The target was an LpdD-like chaperone-like domain-containing protein from Bacillota, or possibly one domain of it. Its binding site lay mainly across helices, with adjoining strands and loops, and mixed hydrophobic residues with polar and charged ones.

Target sequence: MLSATITVGSLPYAVTAAITLCGKDAAVVIGGGEVPHVGAAALALPRPSLKNHGGISATASVLCVTGHKEDLLARAAALRLASRLNTSVLVSVGLHLDHATPDDIVRLQANFERLLDKTETWLLEN

Starting minibinder, 63 residues: NPEDIEYTREEVIDLRFAYLAFKILAKAPPDDEDDEDPVFREARERLDIFLRSRQGKEFLRRQ

The two are predicted to dock like this:
């Protein structure tokens, strides 16, 4: 199975995606902050759009382990990737923020957004 | 009166991550609303209220 690792930023504001391809399907583990972990996971399945004929949408199932910030992010990422790729995508997210200042949170969020853009591009090309 | 609501630091952090999540969803093909999941519908409603508050307007100004 093909795999890749993408990192955006540097500690303590780094976010990393570990990507594994299983056929056309993907598993993406995203960790950020000083102690990466699994906070939530989402599995998204693509489907034909109900509102946009010819378009692709997705449906997600979410498992929340620690908190609402990771569940929202895991769901959003999985839905976006599955619909863009027209394939099943599993996303795990864990962000460690225990001593983060407001500026740290802004950096981490920007890095997460850029990381997801890079992950999507990599998946579309491979 | 959303402008009178005061949010704790932890609440603001959670709402900033909710904002990021829905921004990510806005980049997905715009199509089906995920209104059937009450957890995510409630999160969107809380975010909408926050964005109209003083703290939410300050957050948006810095974006």
């Amino acid at each position: 199975m093909l795999s890749a690792t993408i990192t955006v930023g540097s500690l303590p504001y780094a976010v990393t995606a570990a990507i594994t391809l299983c056929g056309k399907d993907a598993a993406v583990v995203i960790g950020g902050g000083e102690v990466p972990h699994v906070g939530a996971a989402a599995l998204a399945l693509p489907r034909p759009s109900l509102k946009n004929h010819g378009g692709i949408s997705a449906t997600a199932s979410v498992l929340c382990v620690t908190g609402h910030k990771e569940d929202l992010l895991a769901r959003a990422a999985a839905l976006r990737l599955a619909s863009r790729l027209n394939t099943s995508v599993l996303v795990s997210v864990g962000l460690h923020l225990d001593h983060a200042t407001p500026d740290d949170i802004v950096r981490l969020q920007a890095n997460f957004e850029r990381l997801l853009d890079k992950t999507e591009t990599w998946l579309l090309e491979n | 009166n959303p402008e009178d609501i005061e949010y704790t630091r932890e609440e603001v952090i959670d709402l900033r991550f909710a904002y990021l999540a829905f921004k990510i969803l806005a980049k997905a093909p715009p199509d089906d609303e995920d209104d059937e999941d009450p957890v995510f519908r409630e999160a969107r409603e809380r975010l909408d209220i926050f964005l109209r508050s003083r703290q939410g307007k300050e957050f948006l100004r810095r974006q």

All structures and binding outcomes were computational estimates, and none was measured.

## Candidate 1: A21→E and D31→G

Binder A21, in helix 1, rested against target L72 and L73, while loop residue D31 lay against target K51. With A21→E and D31→G, the binder ended up with far worse predicted binding.

E21 gained target A76 and a salt bridge to R75 but left L73, and G31 made little contact. Binder F17 and F40 also lost hydrophobic contacts. A charge among leucines or a more flexible loop could have been responsible. The starting design remained the baseline.

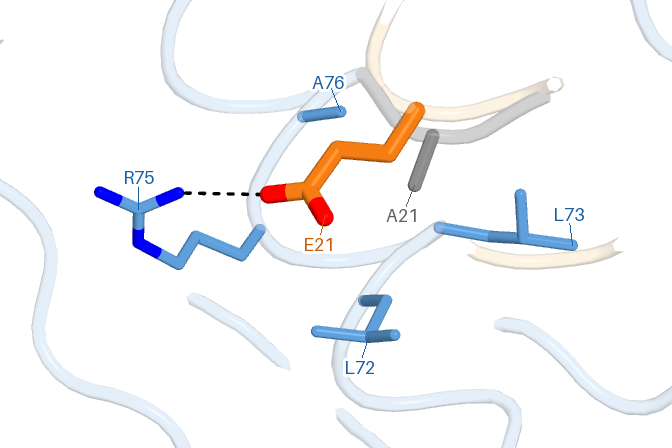
Binder A21→E, with the old side chain gray, the new one orange and target L72, L73, R75 and A76 blue. These views use one predicted model apiece and draw its polar contacts as dashes; the description keeps to bonds found in a majority of the models.

## Candidate 2: P29→F

Binder P29, in the loop after helix 1, touched target R84. The P29→F change boosted predicted affinity.

F29 lay against target S57, L79, R80 and S83, and its larger ring probably covered nonpolar surface that proline could not reach. Nearby, binder D32 lost its contacts with target L50. This candidate became the baseline.

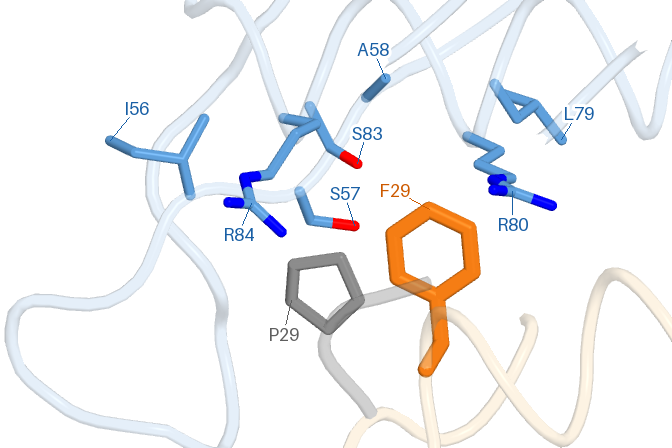
Binder P29→F with target S57, L79, R80, S83 and R84.

## Candidate 3: D32→E

Binder loop residue D32 hydrogen-bonded to target S57. Introduced into the baseline, D32→E left computed affinity about the same.

E32 bonded to both target S49 and S57, but binder I24 and F29 each lost some packing, perhaps offsetting the gain. The change was not kept.

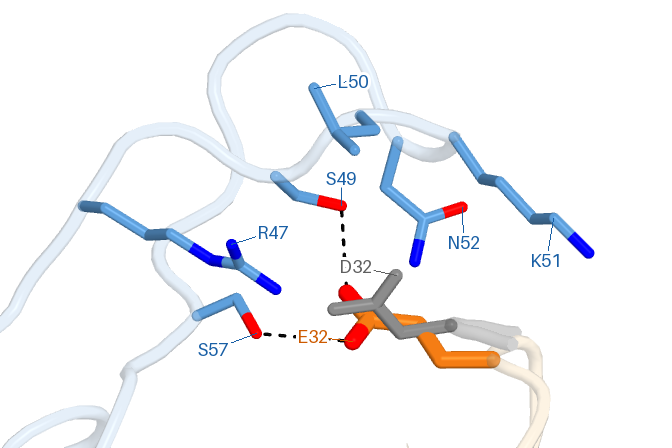
Binder D32→E with target R47, S49 and S57.

## Candidate 4: K23→R and E33→D

Binder K23, in helix 1, formed a salt bridge with target E113, and loop residue E33 touched target K51. With K23→R and E33→D, the design was predicted to bind about as well as before.

R23 kept the bridge with less packing. D33 paired with target R47 and hydrogen-bonded to S49 and the L50 backbone. Such polar contacts compete with water, which may have limited their value. The baseline stood.

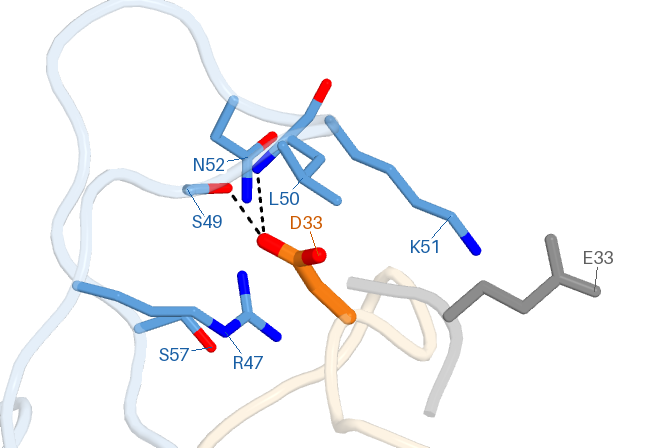
Binder E33→D with target R47, S49, L50 and K51.

## Candidate 5: F17→V and D32→Y

Binder F17, in helix 1, sat among target L73, L95, I105, L108 and Q109, while D32 bonded to target S57. Together, F17→V and D32→Y severely compromised modelled affinity.

V17 reached only target L73, Y32 found no lasting partner, and the binder shifted position. Lost hydrophobic bulk was a plausible cause, but could not be separated from the loop change. Both were discarded.

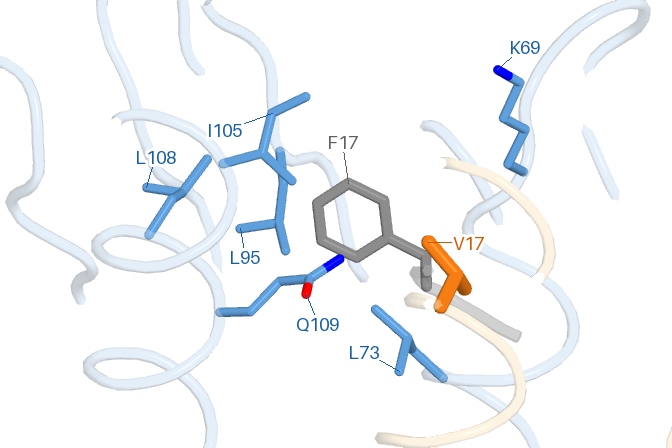
Binder F17→V with target L73, L95, I105, L108 and Q109.

## Candidate 6: R16→A and D34→F

Binder R16, in helix 1, hydrogen-bonded to target Q109 through both side chain and backbone. Loop residue D34 formed a salt bridge with target R75. Introduced together, R16→A and D34→F gave improved predicted affinity.

A16 kept the backbone bond, F34 settled against target L79, and binder R9 gained hydrogen bonds to the backbone of target L97 and D98. Added hydrophobic cover or a resettled helix may have helped, though neither change was tested alone. Both entered the baseline.

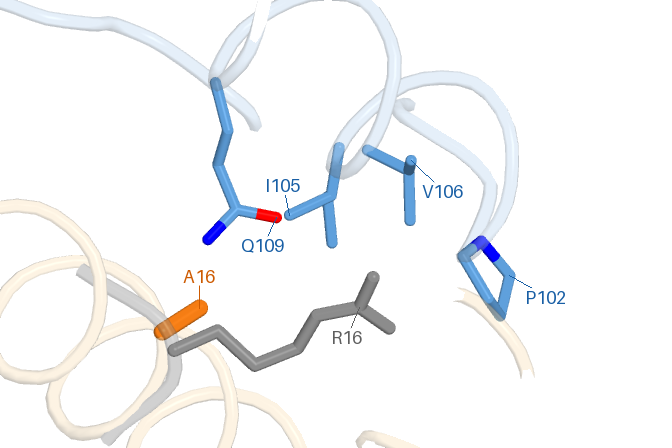
Binder R16→A with target P102, I105, V106 and Q109.

## Candidate 7: F17→Y

Binder F17 now contacted target K69, E70, L95 and L97. After F17→Y, predicted binding ended up much as before.

Y17 occupied a similar patch and hydrogen-bonded to the target L95 backbone. Either aromatic ring therefore seemed to suit this position, with no evident benefit from the hydroxyl. The baseline kept F17.

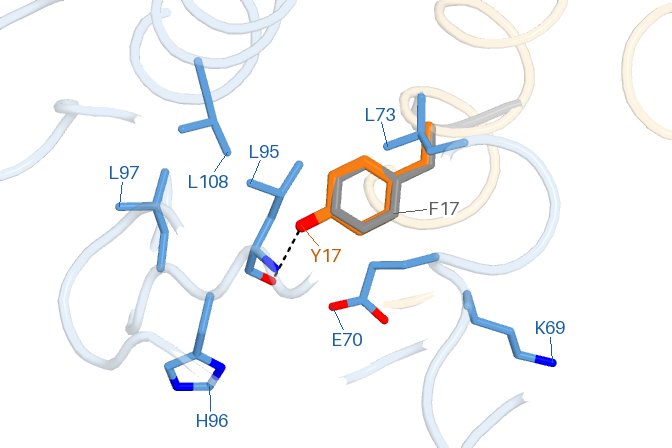
Binder F17→Y with target K69, E70, L73, L95 and L97.

## Candidate 8: V12→I and D35→E

Binder V12, in helix 1, had no consistent target contact, and loop residue D35 only grazed target K51. The V12→I and D35→E changes spared predicted affinity.

I12 also stayed clear of the target. The longer E35 formed a salt bridge with target K51, possibly too exposed to matter. Neither change was retained.

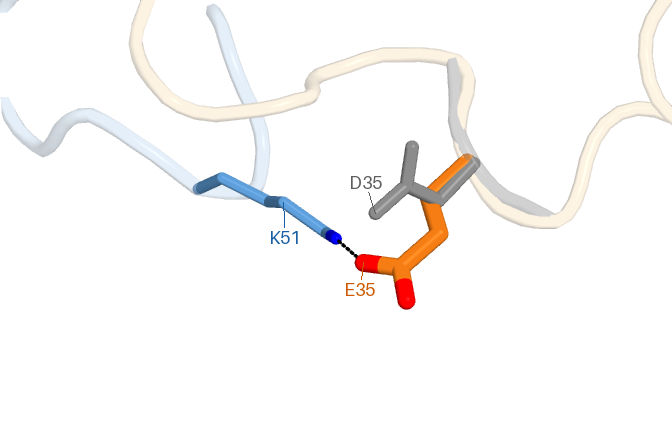
Binder D35→E with target K51.

## Candidate 9: F22→M and E33→D

Binder F22, in helix 1, brushed target L72, while E33 now paired with target R47 and hydrogen-bonded to S49 and S57. Introducing F22→M and E33→D conserved computed affinity.

M22 made no stable contact, and D33 kept the same polar partners, suggesting that either acid could serve there. The baseline was unchanged.

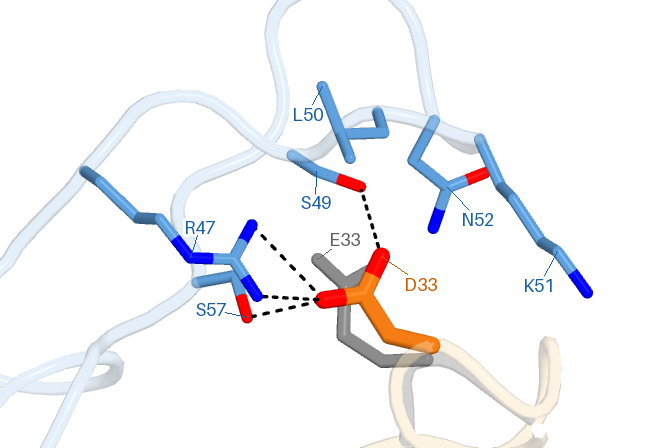
Binder E33→D with target R47, S49 and S57.

## Candidate 10: K23→Q and D35→E

Binder K23 paired with target E113, and D35 lightly touched target K51. As for K23→Q with D35→E, the design was expected to bind about as well as the baseline.

Q23 gave up its salt bridge, while E35 formed one with target K51. Either the effects cancelled or neither bridge mattered much. The pair was not adopted.

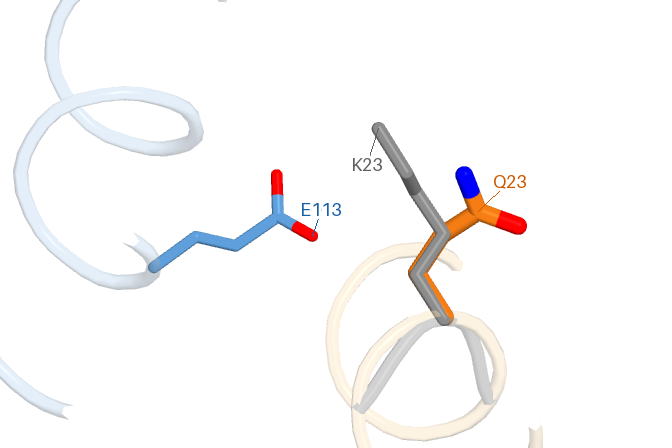
Binder K23→Q with target E113.

## Candidate 11: F59→Q

Binder F59, in helix 3, scarcely reached target Q109. The F59→Q change preserved modelled affinity.

Q59 touched target P102 and hydrogen-bonded to its backbone, but the position appeared peripheral. F59 stayed in the baseline.

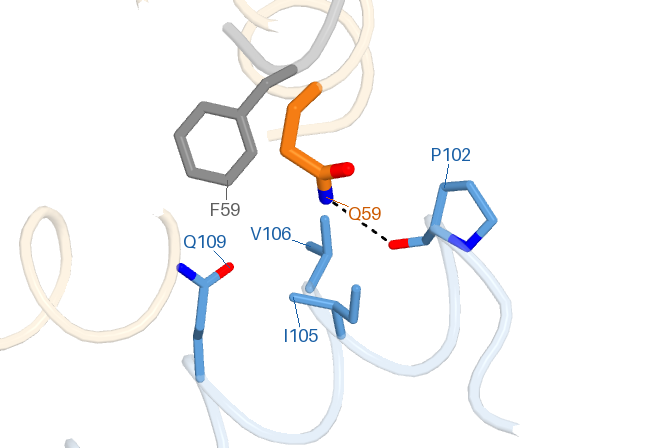
Binder F59→Q with target P102, I105, V106 and Q109.

## Candidate 12: I24→D and E33→D

Binder I24, in helix 1, nestled among target A76, R80, F112 and L116, while E33 engaged target R47, S49 and S57. Introduced together, I24→D and E33→D gave greatly reduced predicted affinity.

The binder moved, and R9 lost its bonds to target L97 and D98. D24 left the hydrophobic patch, bonding to target Q109 near the like-charged E113, whereas D33 kept its partners. Earlier pairs had tolerated E33→D, which pointed to the charge at position 24, although it was never tested alone. Both were discarded.

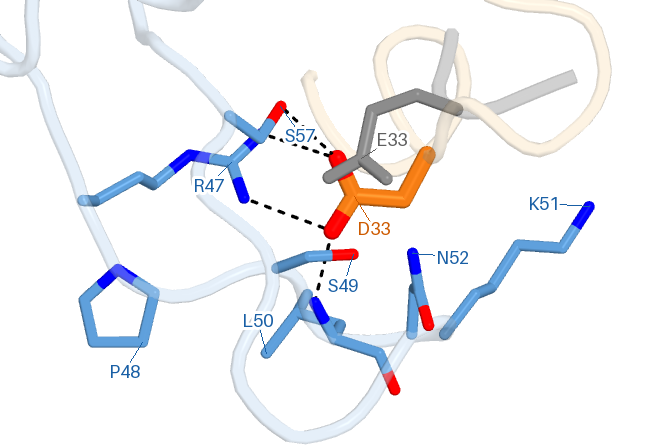
Binder E33→D with target R47, S49, L50, K51 and S57.

## Candidate 13: F59→Y

Binder F59 made only marginal contact with target Q109. With F59→Y, predicted binding ended up near the baseline's.

Y59 leaned on target Q109 and hydrogen-bonded to it, but binder Q63 lost its own bond there, suggesting an even exchange. The change was dropped.

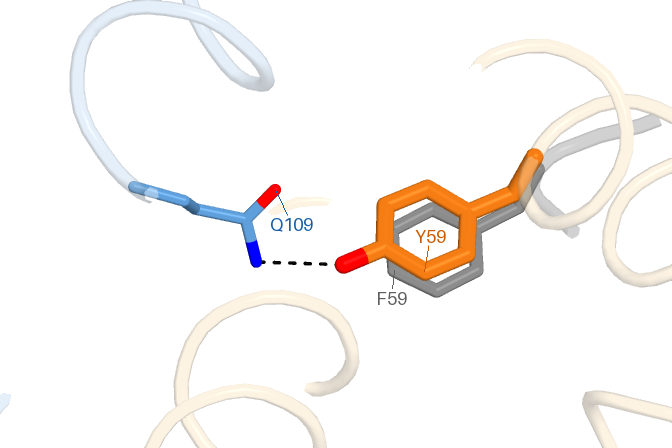
Binder F59→Y with target Q109.

## Candidate 14: R9→M

Binder R9, in helix 1, hydrogen-bonded to the backbone of target L97, D98 and A100. The R9→M change spared computed affinity.

M9 lost those bonds and only skimmed target A100 and I105. The contacts did not explain why this cost so little. The baseline kept R9.

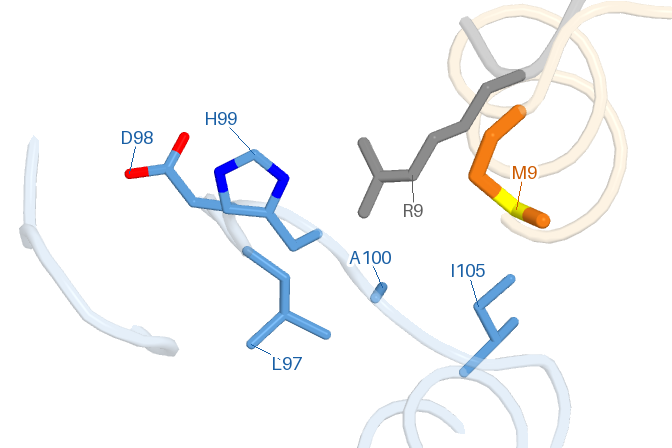
Binder R9→M with target L97, D98, A100 and I105.

## Candidate 15: A18→E

Binder A18, in helix 1, just reached target L72. Introduced alone, A18→E conserved predicted affinity.

Both E18 and binder F22 now rested on target L72. At this edge position, the charge could probably remain in water. The change was not carried forward.

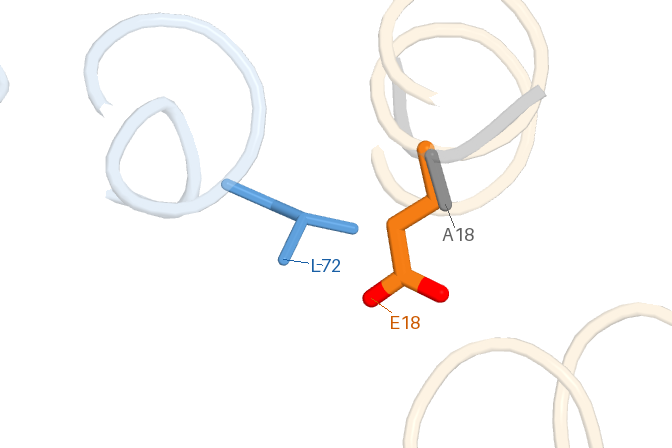
Binder A18→E with target L72.

## Candidate 16: A43→K

Binder A43, in helix 2, lay against target L72. With A43→K, the design was predicted to bind about as well as before.

K43 kept that contact, presumably through its hydrocarbon stem. A new salt bridge between binder E10 and target K69 brought no evident gain, and the baseline stood.

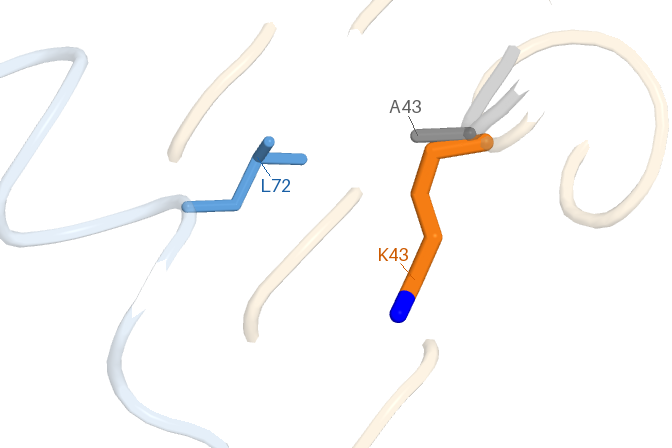
Binder A43→K with target L72.

## Final design and target preferences

Candidate 6 was the best overall. It carried R16→A, P29→F and D34→F, and was predicted to bind far better than the starting design, with a confidently modelled interface.

Final sequence: NPEDIEYTREEVIDLAFAYLAFKILAKAFPDDEFDEDPVFREARERLDIFLRSRQGKEFLRRQ

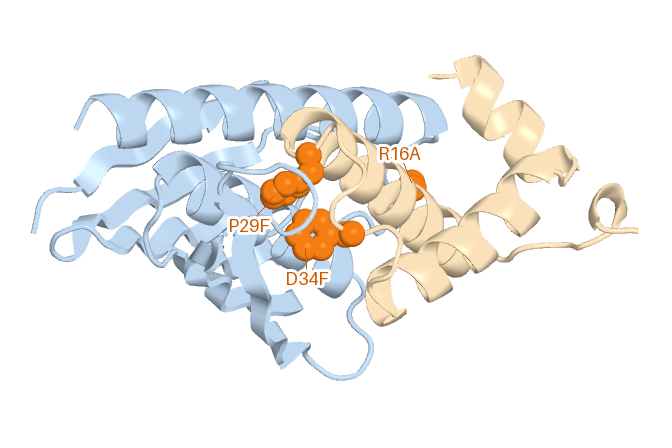
The final complex, with the target pale blue, the binder pale orange and side chains differing from the start as orange spheres.

The predictions favored a hydrophobic face on binder helix 1: an aromatic ring at 17 near target L95 and L97, and nonpolar L20, A21 and I24 across target L72, L73, A76, F112 and L116. Binder F29, F34 and F40 extended this cover around target L79. The benefit of a bulky ring at 29 was isolated, whereas F34 was favored only together with a small A16.

Around this core, either acid at binder position 33 suited target R47, S49 and S57, but extra polar contacts brought no clear predicted gain. The predictions argued against acids at binder positions 21 and 24 and a small side chain at 17, although each was tested only alongside a loop change.